The target is a cytoplasmic protein from Pseudomonadota, with this sequence: MNDFDADALKRLVTVTMPFGKHKGTVIADLPGNYLNWFAREGFPPGQIGALLALMHELDHNGLSHLLRPLRGRT

The starting binder is an antibody Fv, numbered sequentially along each chain, whose heavy and light residues carry the prefixes H: and L: while target residues carry none: VH: EVQLVQSGAEVKKPGSSVKVSCKASGGTFRSYYFSWVRQAPGQGLEWMGAIDPEDGHKNYAQKFQGRVTITADESTSTAYMELSSLRSEDTAVYYCARTRKSSGTLDYWGQGTLVTVSS VL: NFMLTQPHSVSESPGKTVTISCTRSSGLLLKLIDQWYQQRPGSAPTTVIYEDDKRPSGVPDRFSGSIDSSSNSASLTISGLKTEDEADYYCQSSIPLLKFAVFGGGTKLTVL

Here is the predicted structure of the unmutated complex.
Amino acid sequence: MNDFDADALKRLVTVTMPFGKHKGTVIADLPGNYLNWFAREGFPPGQIGALLALMHELDHNGLSHLLRPLRGRT
Amino acid sequence: EVQLVQSGAEVKKPGSSVKVSCKASGGTFRSYYFSWVRQAPGQGLEWMGAIDPEDGHKNYAQKFQGRVTITADESTSTAYMELSSLRSEDTAVYYCARTRKSSGTLDYWGQGTLVTVSS
Amino acid sequence: NFMLTQPHSVSESPGKTVTISCTRSSGLLLKLIDQWYQQRPGSAPTTVIYEDDKRPSGVPDRFSGSIDSSSNSASLTISGLKTEDEADYYCQSSIPLLKFAVFGGGTKLTVL
Repeated sequence: MNDFDADALKRLVTVTMPFGKHKGTVIADLPGNYLNWFAREGFPPGQIGALLALMHELDHNGLSHLLRPLRGRT
Repeated sequence: EVQLVQSGAEVKKPGSSVKVSCKASGGTFRSYYFSWVRQAPGQGLEWMGAIDPEDGHKNYAQKFQGRVTITADESTSTAYMELSSLRSEDTAVYYCARTRKSSGTLDYWGQGTLVTVSS
Repeated sequence: NFMLTQPHSVSESPGKTVTISCTRSSGLLLKLIDQWYQQRPGSAPTTVIYEDDKRPSGVPDRFSGSIDSSSNSASLTISGLKTEDEADYYCQSSIPLLKFAVFGGGTKLTVL
């Protein structure tokens, strides 16, 4: 989990959902209930599933505000 | 010979603001984060936030979001913490600490600044 | 909210071993990095363990740190207790990339 964590955090604020109801939405902007649904039903395989799981973890622990400095800063 | 020297004690009224300075020497200022931690009398350590002086990016504990502003001036090797809308429960010793970017270790601490908020 | 829980106090006799626990409110997929600090009255804290289990120069090898992933906890162990070890001890977890840290509530160690 070394350099992966750094790249994964940056991808949360840049990668968009590639399918489903929220296609095109940045992963970090997905609704909490949508993330919770994946947590109950299972995350997809591959990179997108890993990002959804990570985003769900941050949201669930009240840590999502910490991504603010990474979002296309001004 | 790393040294962090903080500004002196302050007595403040409720509703006012305080700004504490922290001058670092004996290292490369931009190579570290600078963290602010407070300790109310008889209480534990409470992390307030941190800044990277290299790019000015910062994060705060959710409790202080909206009341705290942390800044850094690389030209003077000085970090600052400003806490607004002071209340009596903000009475505490405020520490700055040099923080390793690789681990988040607070490896050197300032002497602390007592801020007393009283009517 | 993510929290660290420590016992309020622990005590043990000189020459014995004490372990201070630090339990996370939840497990995280992100790697957390844990530190331990010692604070004597009237002084700023000093580091006794960093990066989970490493000792700074000058800290005796009777201080050790460990991680137990199955219980979401970190531990500070002090063997061969001395009266000078009497102090407050704080665990701290960090996610350095997010400039995030949190402290446990602290543990008062009494050496009887």

All structures and outcomes here are computed rather than measured, with each effect drawn from a comparison of predicted interfaces.

Does L to H at position L:98, together with F to I at position L:100, weaken binding?

Prediction: Yes, and by a large margin. In the starting design, these CDR-L3 residues rest on a patch of target leucines, L:L98 against L9 and L66, and L:F100 against L63 and L66. The mutant cannot be placed reliably on the target. Polar histidine and smaller isoleucine may both suit this greasy surface poorly, but their effects cannot be separated. The starting binder remains the working design.

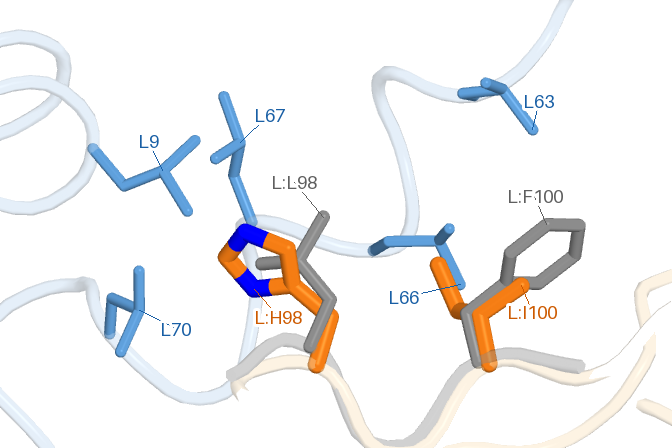
L to H at position L:98 and F to I at position L:100, overlaid on the starting pose near L9, L63 and L66, with old side chains gray, new ones orange and target residues blue. Here and below, any dashes link polar atoms that lie close in one sampled model; the text counts only contacts that most of the models share.

Can you tell whether N to M at position H:59 compromises binding?

Prediction: Binding looks intact, at about the same level. In CDR-H2, H:N59 touches L66 and P69 and hydrogen-bonds to the L66 backbone. Methionine keeps the packing but gives up the bond, while L:F2 picks up a contact with L63. The bond seems dispensable, but with no clear gain the replacement is set aside.

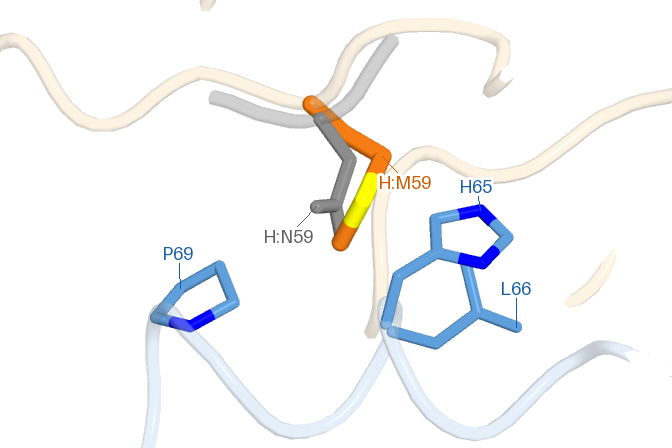
N to M at position H:59, beside target residues H65, L66 and P69.

If F to N at position L:100 goes into the binder, is the complex more or less stable?

Prediction: Less stable. The aromatic ring that covers L63 and L66 gives way to a small polar amide. The mutant's position on the target is uncertain, but losing nonpolar cover for two leucines is a plausible cause. L:F100 stays.

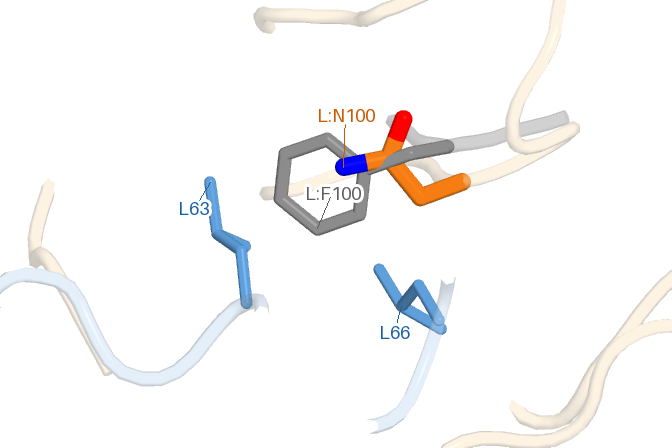
F to N at position L:100, with target residues L63 and L66.

Claim: L to I at position L:29 makes a better binder than the working design. Agree or disagree?

Prediction: Disagree; it's about equal. This CDR-L1 leucine lies against A53 and E57 on a target helix, and its backbone hydrogen-bonds to E57. Isoleucine preserves all of that and also reaches L54. The site appears to accept either branching pattern, and the working design is unchanged.

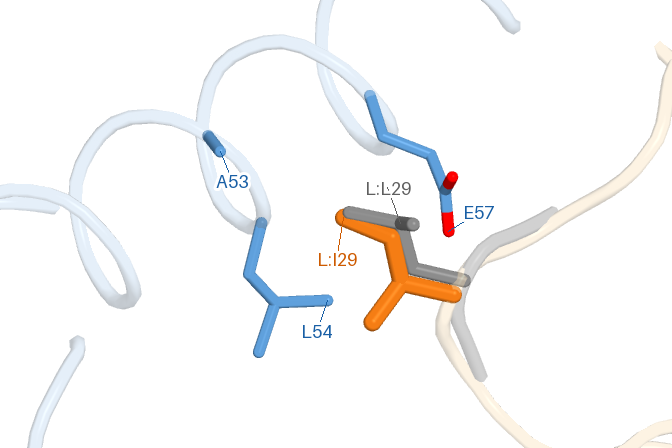
L to I at position L:29, next to target residues A53, L54 and E57.

Does L to F at position L:30, combined with L to I at position L:98, weaken binding?

Prediction: Yes, it does. L:L30 in CDR-L1 nestles among D5, L9 and L54, and L:L98 meets L9 and L66. Both replacements remain hydrophobic, which suggests that size and shape matter too. With two changes and no trustworthy model of the mutant complex, neither can be singled out, and neither is kept.

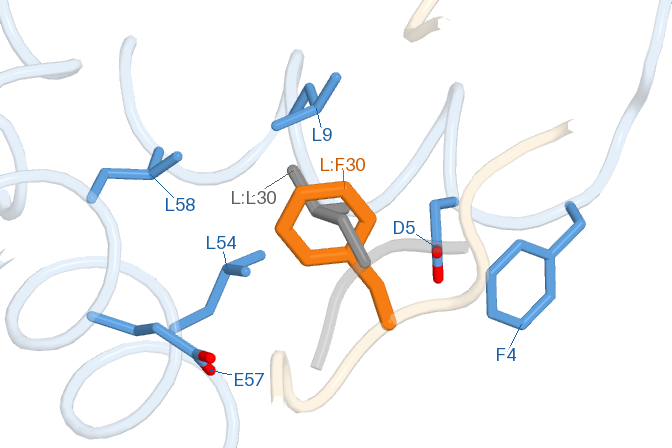
L to F at position L:30, among target residues including D5, L9, L54 and E57.

Is binding compromised by L to R at position L:28?

Prediction: No, it holds about steady. The CDR-L1 leucine leans on E57. Arginine might be expected to pair with that acid, but the model shows only a hydrogen bond from its backbone. Nearby, L:L30 trades its contact with L9 for E57 and L58. The rearrangement brings no clear benefit, so L:L28 remains.

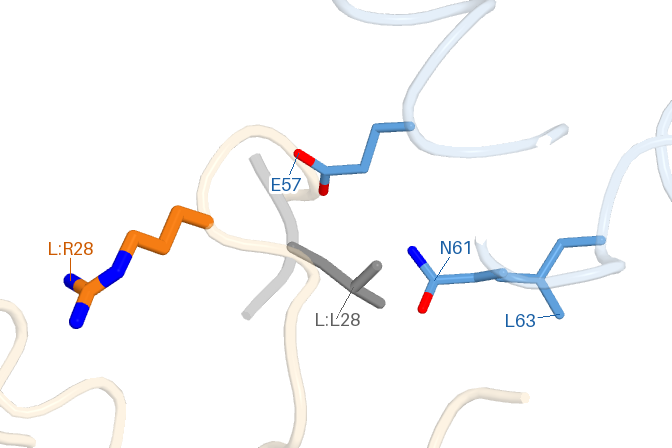
L to R at position L:28, with target residues E57, N61 and L63.

With F to L at position L:100, would the complex be more or less stable?

Prediction: Less stable. Leucine is a reasonable chemical match for L63 and L66, yet this mutant has no dependable bound arrangement. Since asparagine also falls short, the site probably needs the breadth or flatness of the ring as well as its nonpolar character. The working design keeps phenylalanine.

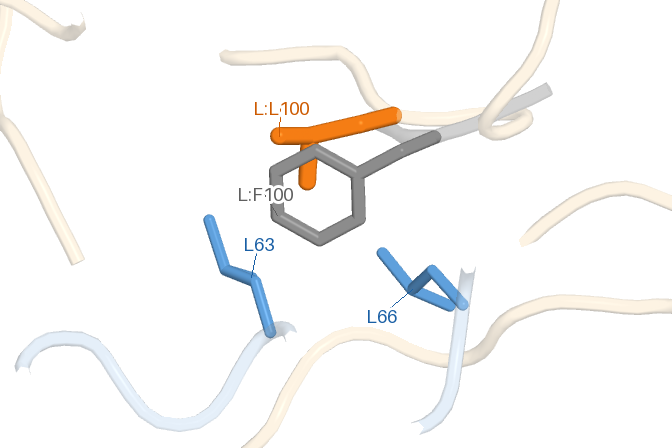
F to L at position L:100, beside target residues L63 and L66.

Claim: N to V at position H:59 plus L to H at position L:29 improves on the working design. Agree or disagree?

Prediction: Agree, it is expected to bind better. H:V59 still touches L66 and P69, without asparagine's hydrogen bond. L:H29 lets go of A53 but keeps its packing and backbone bond with E57, and adds a side-chain hydrogen bond to that acid. Meanwhile, L:L30 loses its backbone bond to E57. Giving the glutamate a polar partner may help, but the gain belongs to the pair, and both replacements enter the working design.

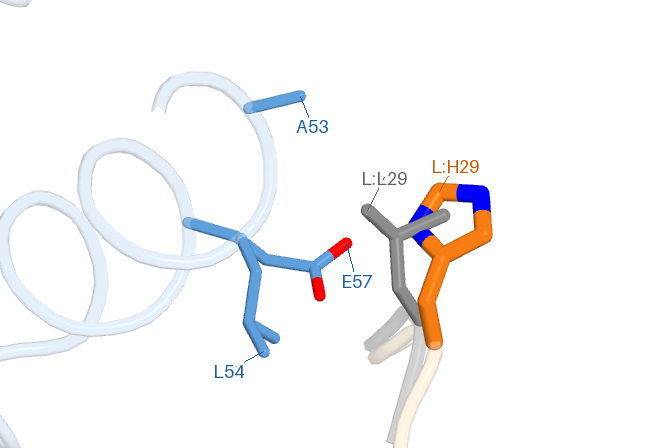
L to H at position L:29, near target residues A53, L54 and E57.

Does I to L at position L:95 weaken binding?

Prediction: Yes, modelled binding is weaker. L:I95 in CDR-L3 only grazes L63, and leucine makes no lasting contact with the target. So small a difference hardly explains the loss, though the isoleucine may help shape the loop carrying L:L98 and L:F100. It stays in place.

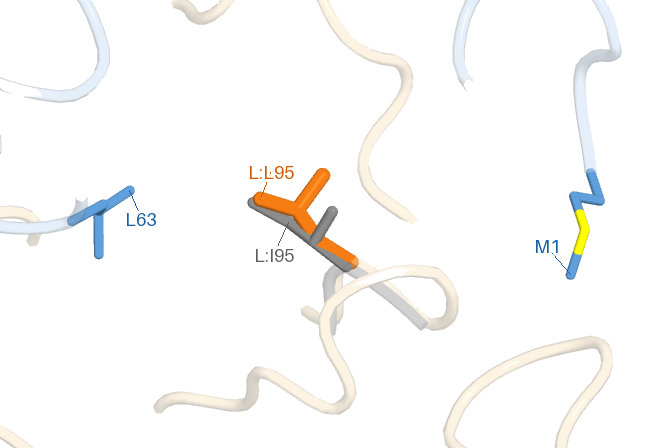
I to L at position L:95, with target residues M1 and L63.

Can you tell whether L to N at position L:30 compromises binding?

Prediction: Yes, binding is compromised. Asparagine leaves the leucine's partners D5, L9 and L54, settling against F4 and E57 and bonding to E57 through both backbone and side chain. L:I95 gains contact with F4, but L:H29 loses its side-chain bond and packing with E57, and L:K31 its backbone bond to D5. The new polar contacts apparently cannot repay those losses, and the mutant is dropped.

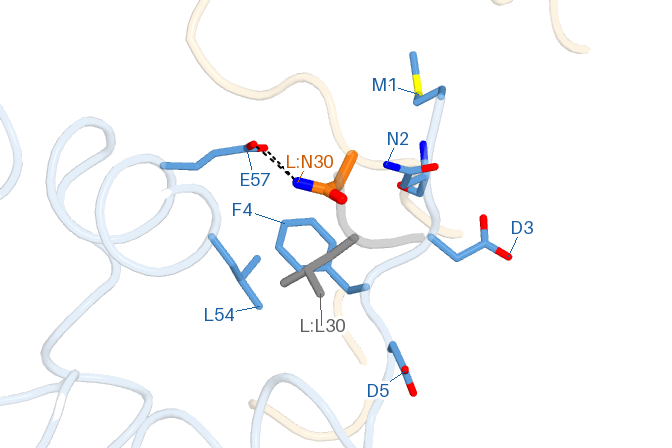
L to N at position L:30, among target residues including F4, D5, L54 and E57.

If L to F at position L:98 goes into the binder, is the complex more or less stable?

Prediction: Less stable. The ring retains L9 and L66 and extends to L58 and L67, while L:L28 meets N61 and L:L30 regains its backbone bond to E57. However, H:V59 comes away from L66 and P69, and L:F2 from N61. The extra bulk may shift the binder at the expense of contacts elsewhere, so leucine is retained.

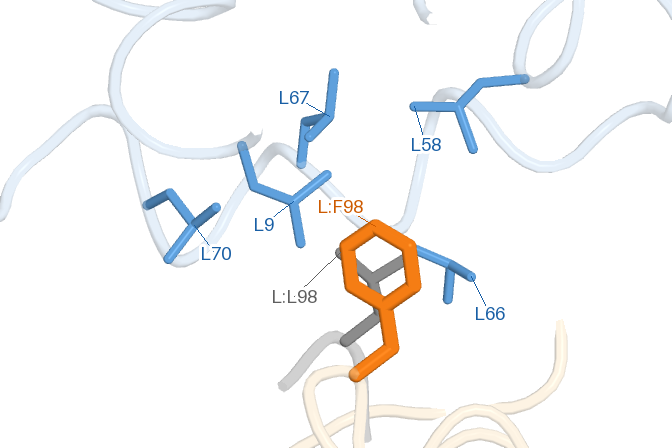
L to F at position L:98, with target residues L9, L58, L66, L67 and L70.

Claim: the mutant with H to T at position H:57 binds better than the working design. Agree or disagree?

Prediction: Agree, computed binding improves. This CDR-H2 histidine sits against P69 and hydrogen-bonds to R73, whereas threonine keeps only the P69 contact. Losing a bond does not explain a gain, although a compact side chain may fit more easily beside the proline. H:T57 is carried forward.

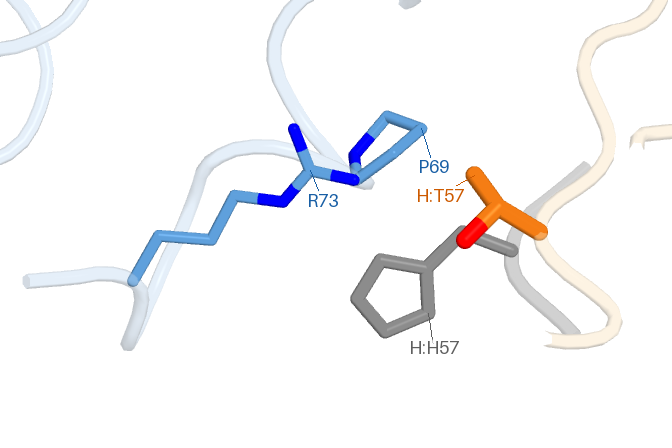
H to T at position H:57, beside target residues P69 and R73.

Does L to I at position L:98, this time on its own, weaken binding?

Prediction: Yes, it does. L:L98 bridges L9 and L66, whereas isoleucine keeps L66 but exchanges L9 for L70. The two side chains are the same size and similarly hydrophobic, so the difference probably lies in where they branch. With phenylalanine also faring worse, this patch seems to favor leucine's particular shape, and the working design keeps it.

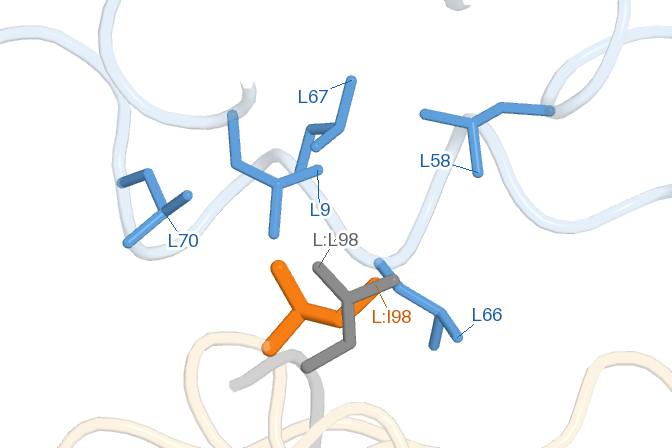
L to I at position L:98, among target residues L9, L58, L66, L67 and L70.

Is binding compromised by L to M at position H:106?

Prediction: It isn't; it gets stronger. Neither side chain at this CDR-H3 position has a consistent target contact, but a backbone-to-backbone hydrogen bond appears between H:S102 and M1. The effect is presumably indirect, perhaps through flexible methionine letting the loop settle differently. H:M106 joins the working design.

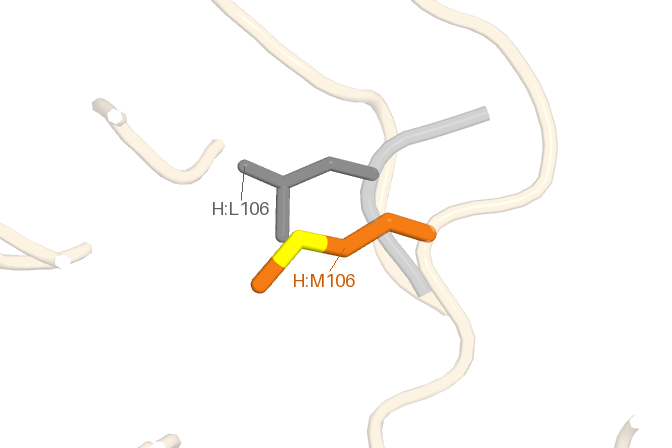
L to M at position H:106, with no target residue close enough to show.

With L to I at position L:32, would the complex be more or less stable?

Prediction: More stable. Neither residue at this CDR-L1 position engages the target steadily. Yet L:H29 now lies against F4 and forms a backbone-to-backbone hydrogen bond with it, and L:F2 shifts its packing from N61 to L63. H:V59 loses P69, and the bond between H:S102 and M1 disappears. Isoleucine, which branches close to the backbone, may nudge the loop toward F4. The replacement is kept.

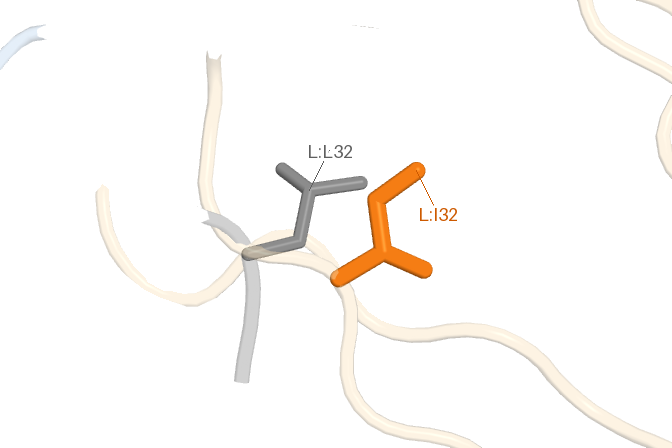
L to I at position L:32, with no target residue near enough to draw.

The best design overall combines H:T57, H:V59, H:M106, L:H29 and L:I32. It is predicted to bind far better than the starting design, with a confidently modelled interface, and its sequence is: VH: EVQLVQSGAEVKKPGSSVKVSCKASGGTFRSYYFSWVRQAPGQGLEWMGAIDPEDGTKVYAQKFQGRVTITADESTSTAYMELSSLRSEDTAVYYCARTRKSSGTMDYWGQGTLVTVSS VL: NFMLTQPHSVSESPGKTVTISCTRSSGLHLKIIDQWYQQRPGSAPTTVIYEDDKRPSGVPDRFSGSIDSSSNSASLTISGLKTEDEADYYCQSSIPLLKFAVFGGGTKLTVL

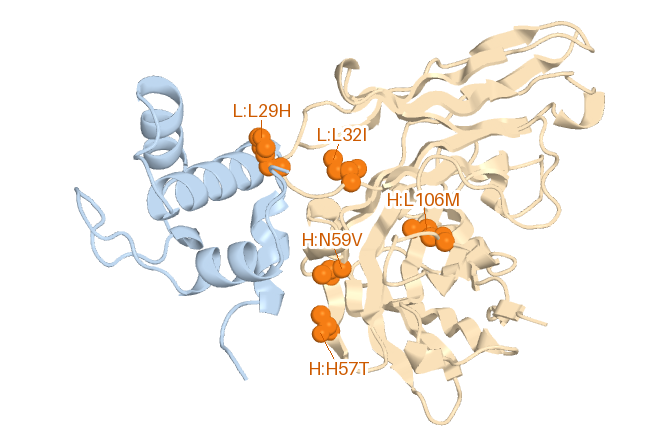
The whole final complex, with the target pale blue, the binder pale orange and side chains that differ from the start as orange spheres.

For this target, the predictions favor well-fitted hydrophobic side chains on the light-chain loops. L:L97 covers D5, A6 and L9, L:L98 and L:F100 share L63 and L66, and L:L30 meets F4 and L54. No mutant improves on phenylalanine at L:100, leucine at L:30 and L:98, or isoleucine at L:95. Beside this patch, polar groups find partners, with L:H29 bonding to E57 and L:S26 to N61. The heavy chain adds a compact threonine at H:57 against P69, and framework contacts with H65.

The models also favor methionine at H:106 and isoleucine at L:32, both away from direct contact, while the benefit of L:H29 is seen only together with H:V59. They argue against a polar residue at L:30, a smaller one at L:100, and any of the reshaping tried at L:98, even when the replacement adds contacts of its own.